# A minibinder against a bacterial GNAT-family acetyltransferase

The target is a bacterial acetyltransferase of the GNAT family: MMIIIRKATKADAQACWDIRNAAINKGCAGFYDAGDLIIWTEGELTEQFSRIVDAHFYVAEQSNNVPPLKRVIGMVMLDEPYAQVEALFVSPDAMGLGVGKSLLQFIETKAFNLGIAQLRLESTLNAVGFYRHCGFGGEGLEEDSIYCSPRGIALECMVMYKNLGRPLAC

The starting minibinder is: MSDVLRRRGQRALKAVVRALKKYGGRRDLSPKARRILGEIARKHQRLAELLADPGSDPEEVMRVIVELVEDIHEFKELVERERR

In silico complex, binder last:
């Protein structure tokens, strides 16, 4: 089994939408009101989401030679002007394989090479532990906040930062 | 009103405070962004009044919550787009 990270195209948009919703429903259950999760995940793939995927997403693709298999199992976006990690989701079927960490490391390397000194993200409450294990957060680098969706739901979240600066000669 | 609805309202009020803290002092906001910010402030006040009144209509409370959260999303998206 091999996992590669590549730029998304519009052909990946349906898979990204499905993974987003599956990950939200699996991971956020029990941390948020069920009605809010329904609103957050309802509806069909939109042209707007497809354009965002095409323009900005990277996907993790699982491939096997025997049997031949190729499928998207996760995605991530870097909003470069704001140094913000967005849309990090992993298919529930692929959880526990380090896909999320790999996607995040990919974005961190990309951000570092672009000269970004600090990354920001908004974590759901259930994912805070994952981001801490990936080096986000710590004293002065975490802040309680509220994510406001375009569909009128507000979700408690944690804003988390990670410093990416170049090592000093120390 | 239900505990769930009250908690939703309280989260929406907190979301306004955080948005105002991050963006509310900006002098470079477009006229459209300033109009949405004005609507946010008005709905923030209205929601606070509704949550303080035990007789509030739960349907009105929910409607104001949804509209307020939508306005915050639109405001943030607009301000971020105008910076790019």
């Amino acid at each position: 089994m091999m996992i590669i990270i590549r730029k998304a195209t519009k052909a990946d948009a349906q898979a990204c939408w499905d993974i987003r919703n599956a990950a939200i429903n699996k991971g956020c259950a029990g941390f948020y009101d069920a009605g809010d999760l329904i609103i957050w995940t309802e509806g069909e793939l939109t042209e707007q989401f497809s354009r965002i995927v095409d323009a900005h997403f990277y996907v993790a693709e699982q491939s096997n030679n025997v049997p031949p298999l190729k499928r998207v199992i996760g995605m991530v976006m870097l909003d470069e002007p704001y140094a913000q990690v967005e849309a990090l989701f992993v298919s529930p079927d692929a959880m526990g394989l380090g896909v999320g960490k790999s996607l995040l490391q990919f974005i961190e390397t990309k951000a570092f090479n672009l000269g970004i000194a600090q990354l920001r993200l908004e974590s759901t409450l259930n994912a805070v532990g994952f981001y801490r294990h990936c080096g986000f957060g710590g004293e002065g680098l975490e802040e309680d906040s509220i994510y406001c969706s375009p569909r009128g739901i507000a979700l408690e979240c944690m804003v988390m930062y990670k410093n990416l600066g170049r090592p000093l000669a120390c | 009103m239900s505990d769930v609805l009250r908690r939703r309202g309280q989260r929406a009020l907190k979301a306004v405070v955080r948005a105002l803290k991050k963006y509310g002092g900006r002098r470079d906001l477009s006229p459209k962004a300033r109009r949405i910010l004005g609507e946010i402030a008005r709905k923030h006040q209205r929601l606070a009044e509704l949550l303080a009144d035990p007789g509030s209509d739960p349907e009105e409370v929910m409607r104001v919550i949804v509209e307020l959260v939508e306005d915050i999303h639109e405001f943030k998206e607009l301000v971020e787009r105008e910076r790019r």

Nothing here rests on measurement; every structure and every effect on binding is predicted.

## Helix 3 and the basic face of helix 1

The first step is E77→Q, which in silico should leave affinity for the target about the same. Neither the glutamate nor the glutamine makes a steady contact from this position on binder helix 3, so the charge seems to matter little. The starting design remains the incumbent.

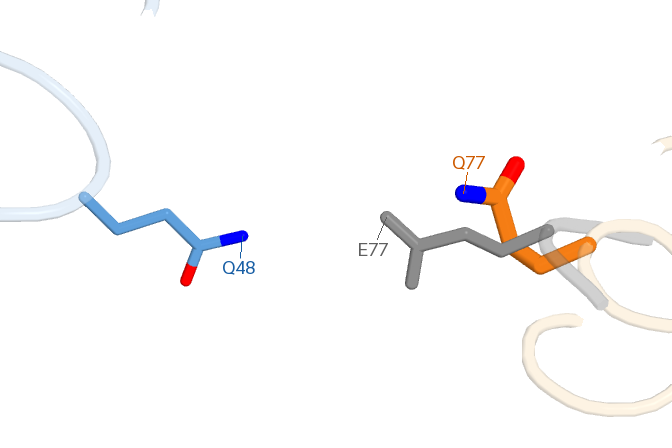
E77→Q is shown with target Q48, the old side chain in gray, the new one in orange and the target residue in blue. In every panel, a dashed line is a polar contact in that particular model; the text counts only contacts that most of the models share.

Predicted binding after R11→N is worse than that of the incumbent. From binder helix 1, R11 forms a salt bridge with target D36, hydrogen-bonds to the backbone of target A154, and lies against target A154 and E156. Asparagine is neutral and probably too short to span those partners. The variant cannot be placed reliably on the target, and R11 stays.

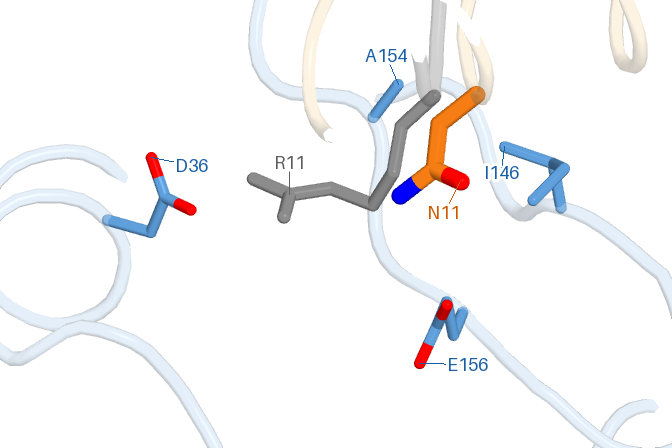
R11→N is shown with target D36, I146, A154 and E156.

Under V4→I, modelled binding to the target is severely impaired. Binder V4, also on helix 1, only grazes target D33, yet one extra methylene leaves the complex without a well-defined pose. The contacts do not explain so large an effect. The valine is retained.

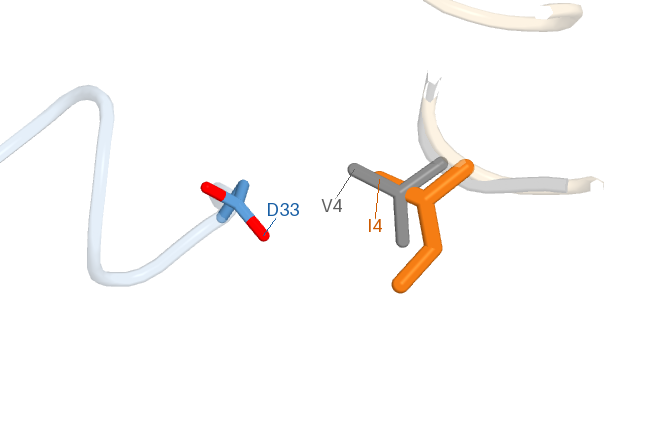
V4→I is laid onto the earlier pose, with target D33.

The next step combines V4→R, R8→Y, E77→T and R83→I, and the model's output is greatly impaired binding. In the incumbent, R8 pairs with target D33 and D36, whereas V4 only brushes target D33, R83 skims target Y82, and E77 has no steady partner. Losing the charge at position 8 is a plausible cause, but the variant has no dependable pose and the substitutions cannot be separated. None is kept.

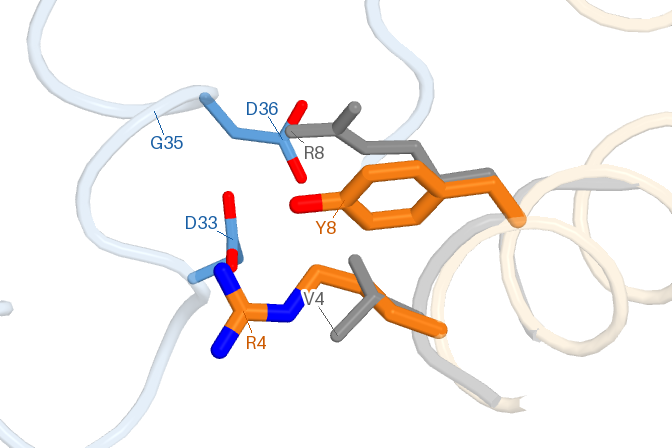
R8→Y and V4→R are laid onto the earlier pose, with target D33, G35 and D36.

Put simply, R11→Y is predicted to make this binder stick far less tightly. Tyrosine offers bulk for packing against target A154 and E156, but it cannot replace the salt bridge to target D36, and no convincing pose emerges. With both an amide and an aromatic ring falling short, I infer that the site wants arginine's charge and reach. The incumbent stands.

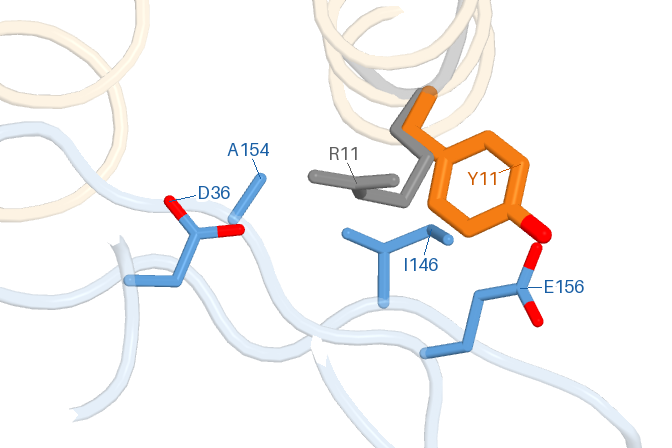
R11→Y is laid onto the earlier pose, with target D36, I146, A154 and E156.

## The C-terminal tail and both contact helices

In silico, R84→Q should not appreciably alter affinity. The arginine at the binder's tip forms a salt bridge with target D79, while glutamine merely brushes target P81; binder R8 also loses its bridge to target D33. These ion pairs appear dispensable here, as is common for charges on a flexible terminus. The substitution is not adopted.

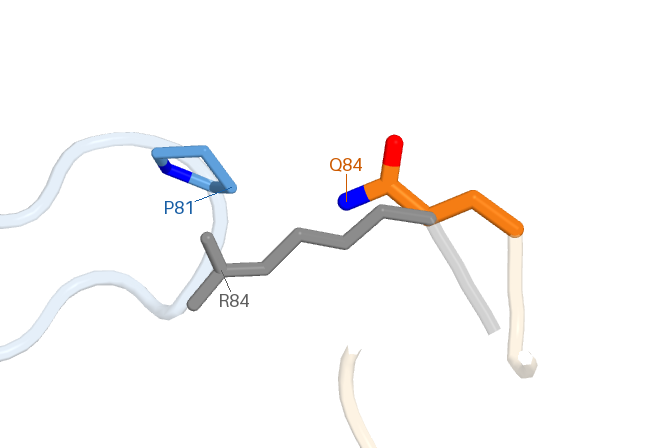
R84→Q is shown with target P81, the old binder laid onto the new pose.

After R8→K, R11→A, H73→Q and E80→R together, computed binding is far worse than the incumbent's. All of these positions touch the target: R8 and R11 at its acidic patch around D36, H73 along its C148 to P150 stretch, and E80 at its Y82. The earlier results at binder position 11 make the alanine suspect, but without a trustworthy pose or a separate test I cannot assign blame. The set is dropped.

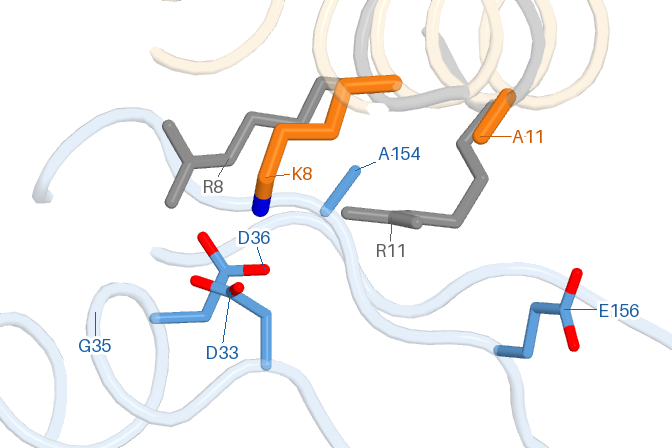
R11→A and R8→K are laid onto the earlier pose, with target D33, G35, D36, A154 and E156.

Under H73→I, E77→H, R83→V and R84→V, predicted binding is impaired. Isoleucine cannot make the hydrogen bond from binder H73 to the backbone of target C148, and valine cannot make the bridge from binder R84 to target D79. The other positions have little contact to lose. The variant's placement is uncertain, and the incumbent is unchanged.

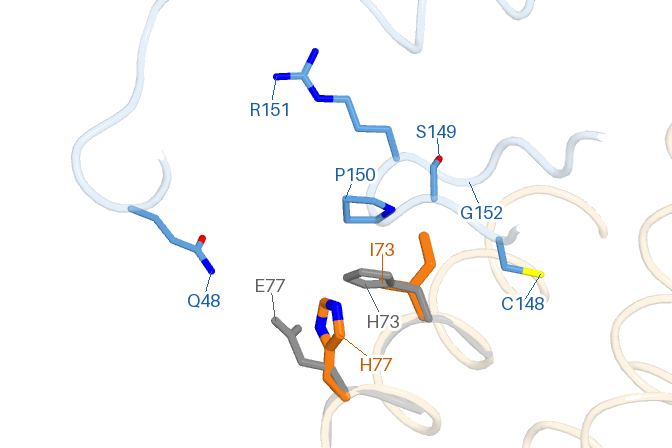
H73→I and E77→H are laid onto the earlier pose, with target Q48 and C148 through G152.

For H73→I alone, the model returns severely impaired binding. Besides bonding to target C148, the histidine rests on target S149 and P150; with isoleucine there is no settled pose. A branched aliphatic group may fit this surface poorly compared with a flat, polar ring. The contacts do not tell us why the previous combination suffers less. H73 stays.

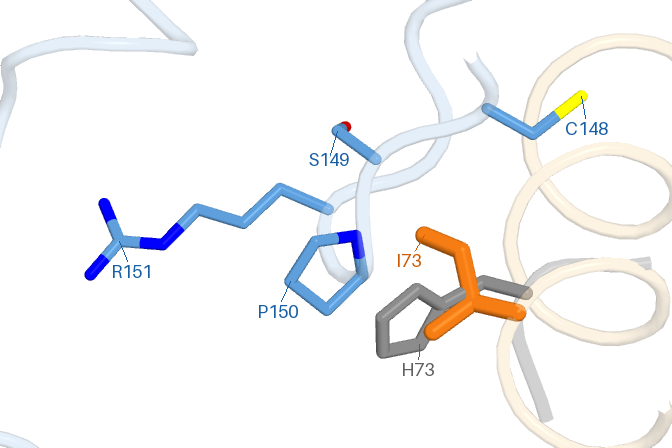
H73→I is laid onto the earlier pose, with target C148, S149, P150 and R151.

## The glutamates of helix 3

In plain terms, E80→R is expected to make the binder stick more tightly. The arginine preserves the packing and backbone hydrogen bond with target Y82 and adds salt bridges to target D79 and E86. The likely benefit is that an acidic patch now faces a positive charge instead of a negative one. On binder helix 1, R7 takes over from R8 as the partner of target D33. This variant becomes the incumbent.

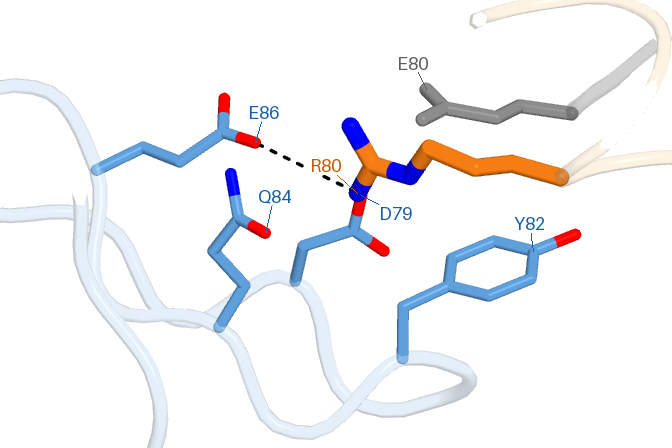
E80→R is shown with target D79, Y82, Q84 and E86.

In silico, adding E70→Q should raise affinity substantially. The glutamate only skims target S149 through G152, whereas glutamine hydrogen-bonds to the backbone of target P150. An amide can donate to a backbone carbonyl and a carboxylate cannot, which probably accounts for the gain. Elsewhere, binder R11 gains packing against target A154, and binder H73 loses packing against target C148. Q70 is carried forward with R80.

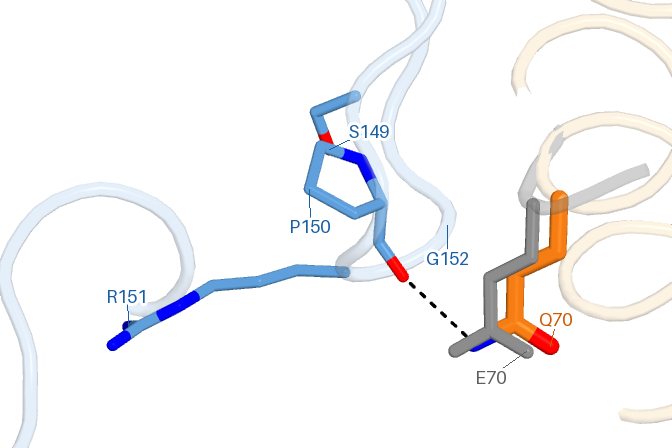
E70→Q is shown with target S149, P150, R151 and G152.

## Along helix 1

With A15→G, V16→A, R18→L and K76→E, predicted binding is better than that of the incumbent. Binder R18 hydrogen-bonds to the backbone of target D144 and leans on target S145; leucine gives up that bond but covers both S145 and I146 of the target. Binder G15 retains only a trace of the alanine's contact with target I146, position 76 on helix 3 loses its faint touch there, and position 16 has no steady contact either way. Nonpolar packing by the leucine may help, though no variant isolates it. The whole set enters the incumbent.

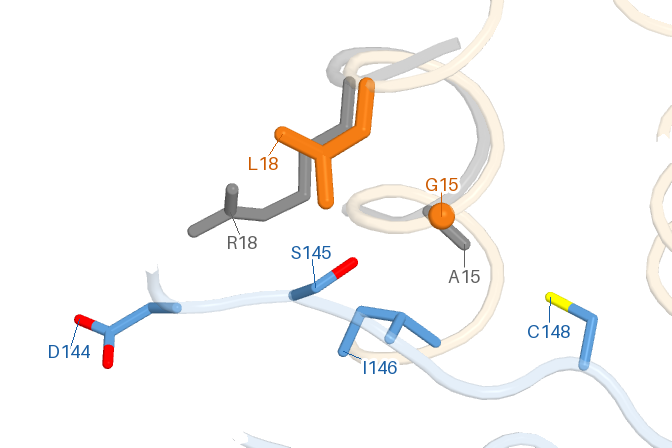
R18→L and A15→G are shown with target D144, S145, I146 and C148.

Modelled binding under R8→L is heavily impaired. In this background binder R8 bridges to target D36, and leucine offers that carboxylate only hydrocarbon. The variant finds no reliable pose, which suggests that this ion pair helps to seat helix 1. The arginine is kept.

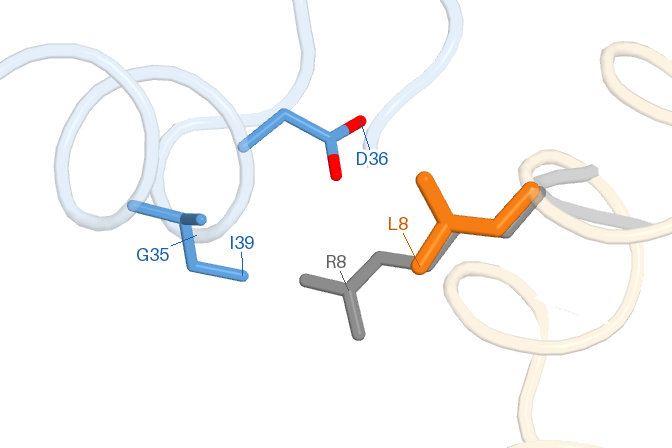
R8→L is laid onto the earlier pose, with target G35, D36 and I39.

## The target's P150 loop and the interface rim

For H73→W, the model gives essentially unaltered binding. Tryptophan loses the hydrogen bond to the backbone of target C148 but lies across target C148, S149 and P150. Set beside the isoleucine result, this suggests that a flat ring matters more than the bond itself, or that broader packing compensates. The incumbent keeps its histidine.

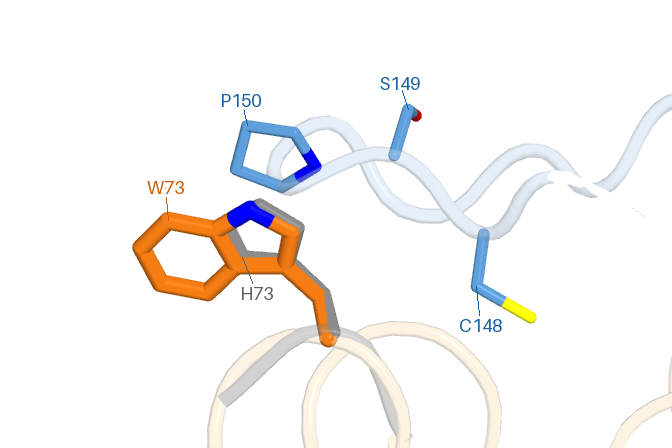
H73→W is shown with target C148, S149 and P150.

Put simply, R83→M is predicted to leave the binder sticking much as before. This arginine in the binder's tail hardly reaches target Y82, and methionine makes no lasting contact, so little seems to be at stake. The substitution is not carried forward.

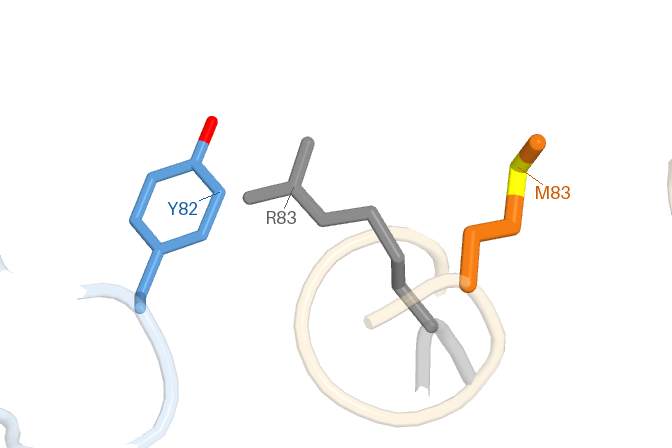
R83→M is shown with target Y82.

In silico, R7→M should lower affinity sharply. Binder R7, on helix 1, forms a salt bridge with target D33, while methionine finds no steady partner. Binder R11 also loses its packing on target E156, and binder R80 its bridge to target D79. I read this as a loosening that spreads across the interface once the charge is removed. R7 stays.

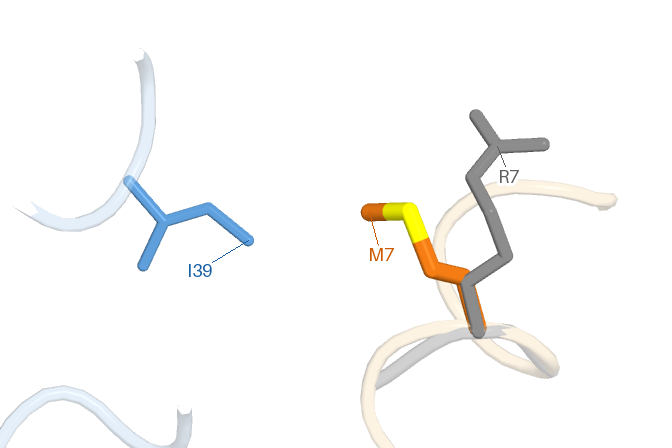
R7→M is shown with target I39, the old binder laid onto the new pose.

## The interface as a whole

The best design overall carries A15→G, V16→A, R18→L, E70→Q, K76→E and E80→R. It is predicted to bind far better than the start, with a confidently modelled interface.

Its sequence is: MSDVLRRRGQRALKGAVLALKKYGGRRDLSPKARRILGEIARKHQRLAELLADPGSDPEEVMRVIVELVQDIHEFEELVRRERR

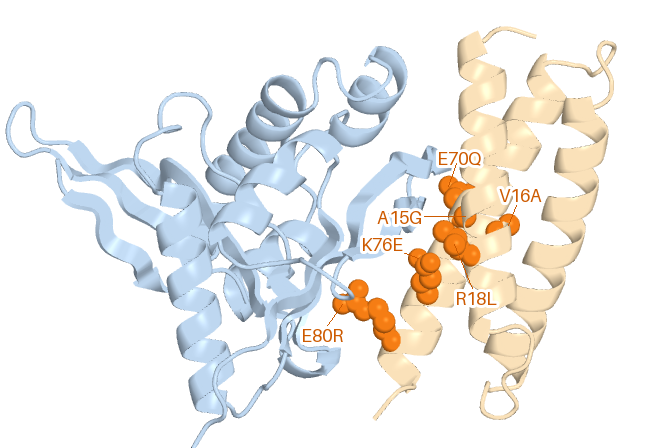
The final complex is shown with the target in pale blue, the binder in pale orange and the side chains that differ from the start as orange spheres.

The predictions favor a binder that brings arginines to both of the target's acidic patches. On helix 1, R7, R8 and R11 engage target D33 and D36, with R11 also bonding to the backbone of target A154 and packing along that strand. On helix 3, R80 pairs with target D79 and E86 while resting on target Y82.

Around the target's P150 loop, they favor a neutral hydrogen-bond donor at binder position 70 and a flat ring, histidine or tryptophan, at 73. Binder K14 and L18 cover target I146, and binder V69 and I72 cover target C148, although none of these is tested alone. Binder K22 remains near the like charge of target R120, with unknown effect.

The models argue against stripping the charge from binder positions 7, 8 or 11, leaving glutamate at 70 or 80, and placing isoleucine at 73 or, for unclear reasons, at 4. Binder positions 77, 83 and 84 tolerate the single substitutions tried and appear to carry little of the predicted affinity.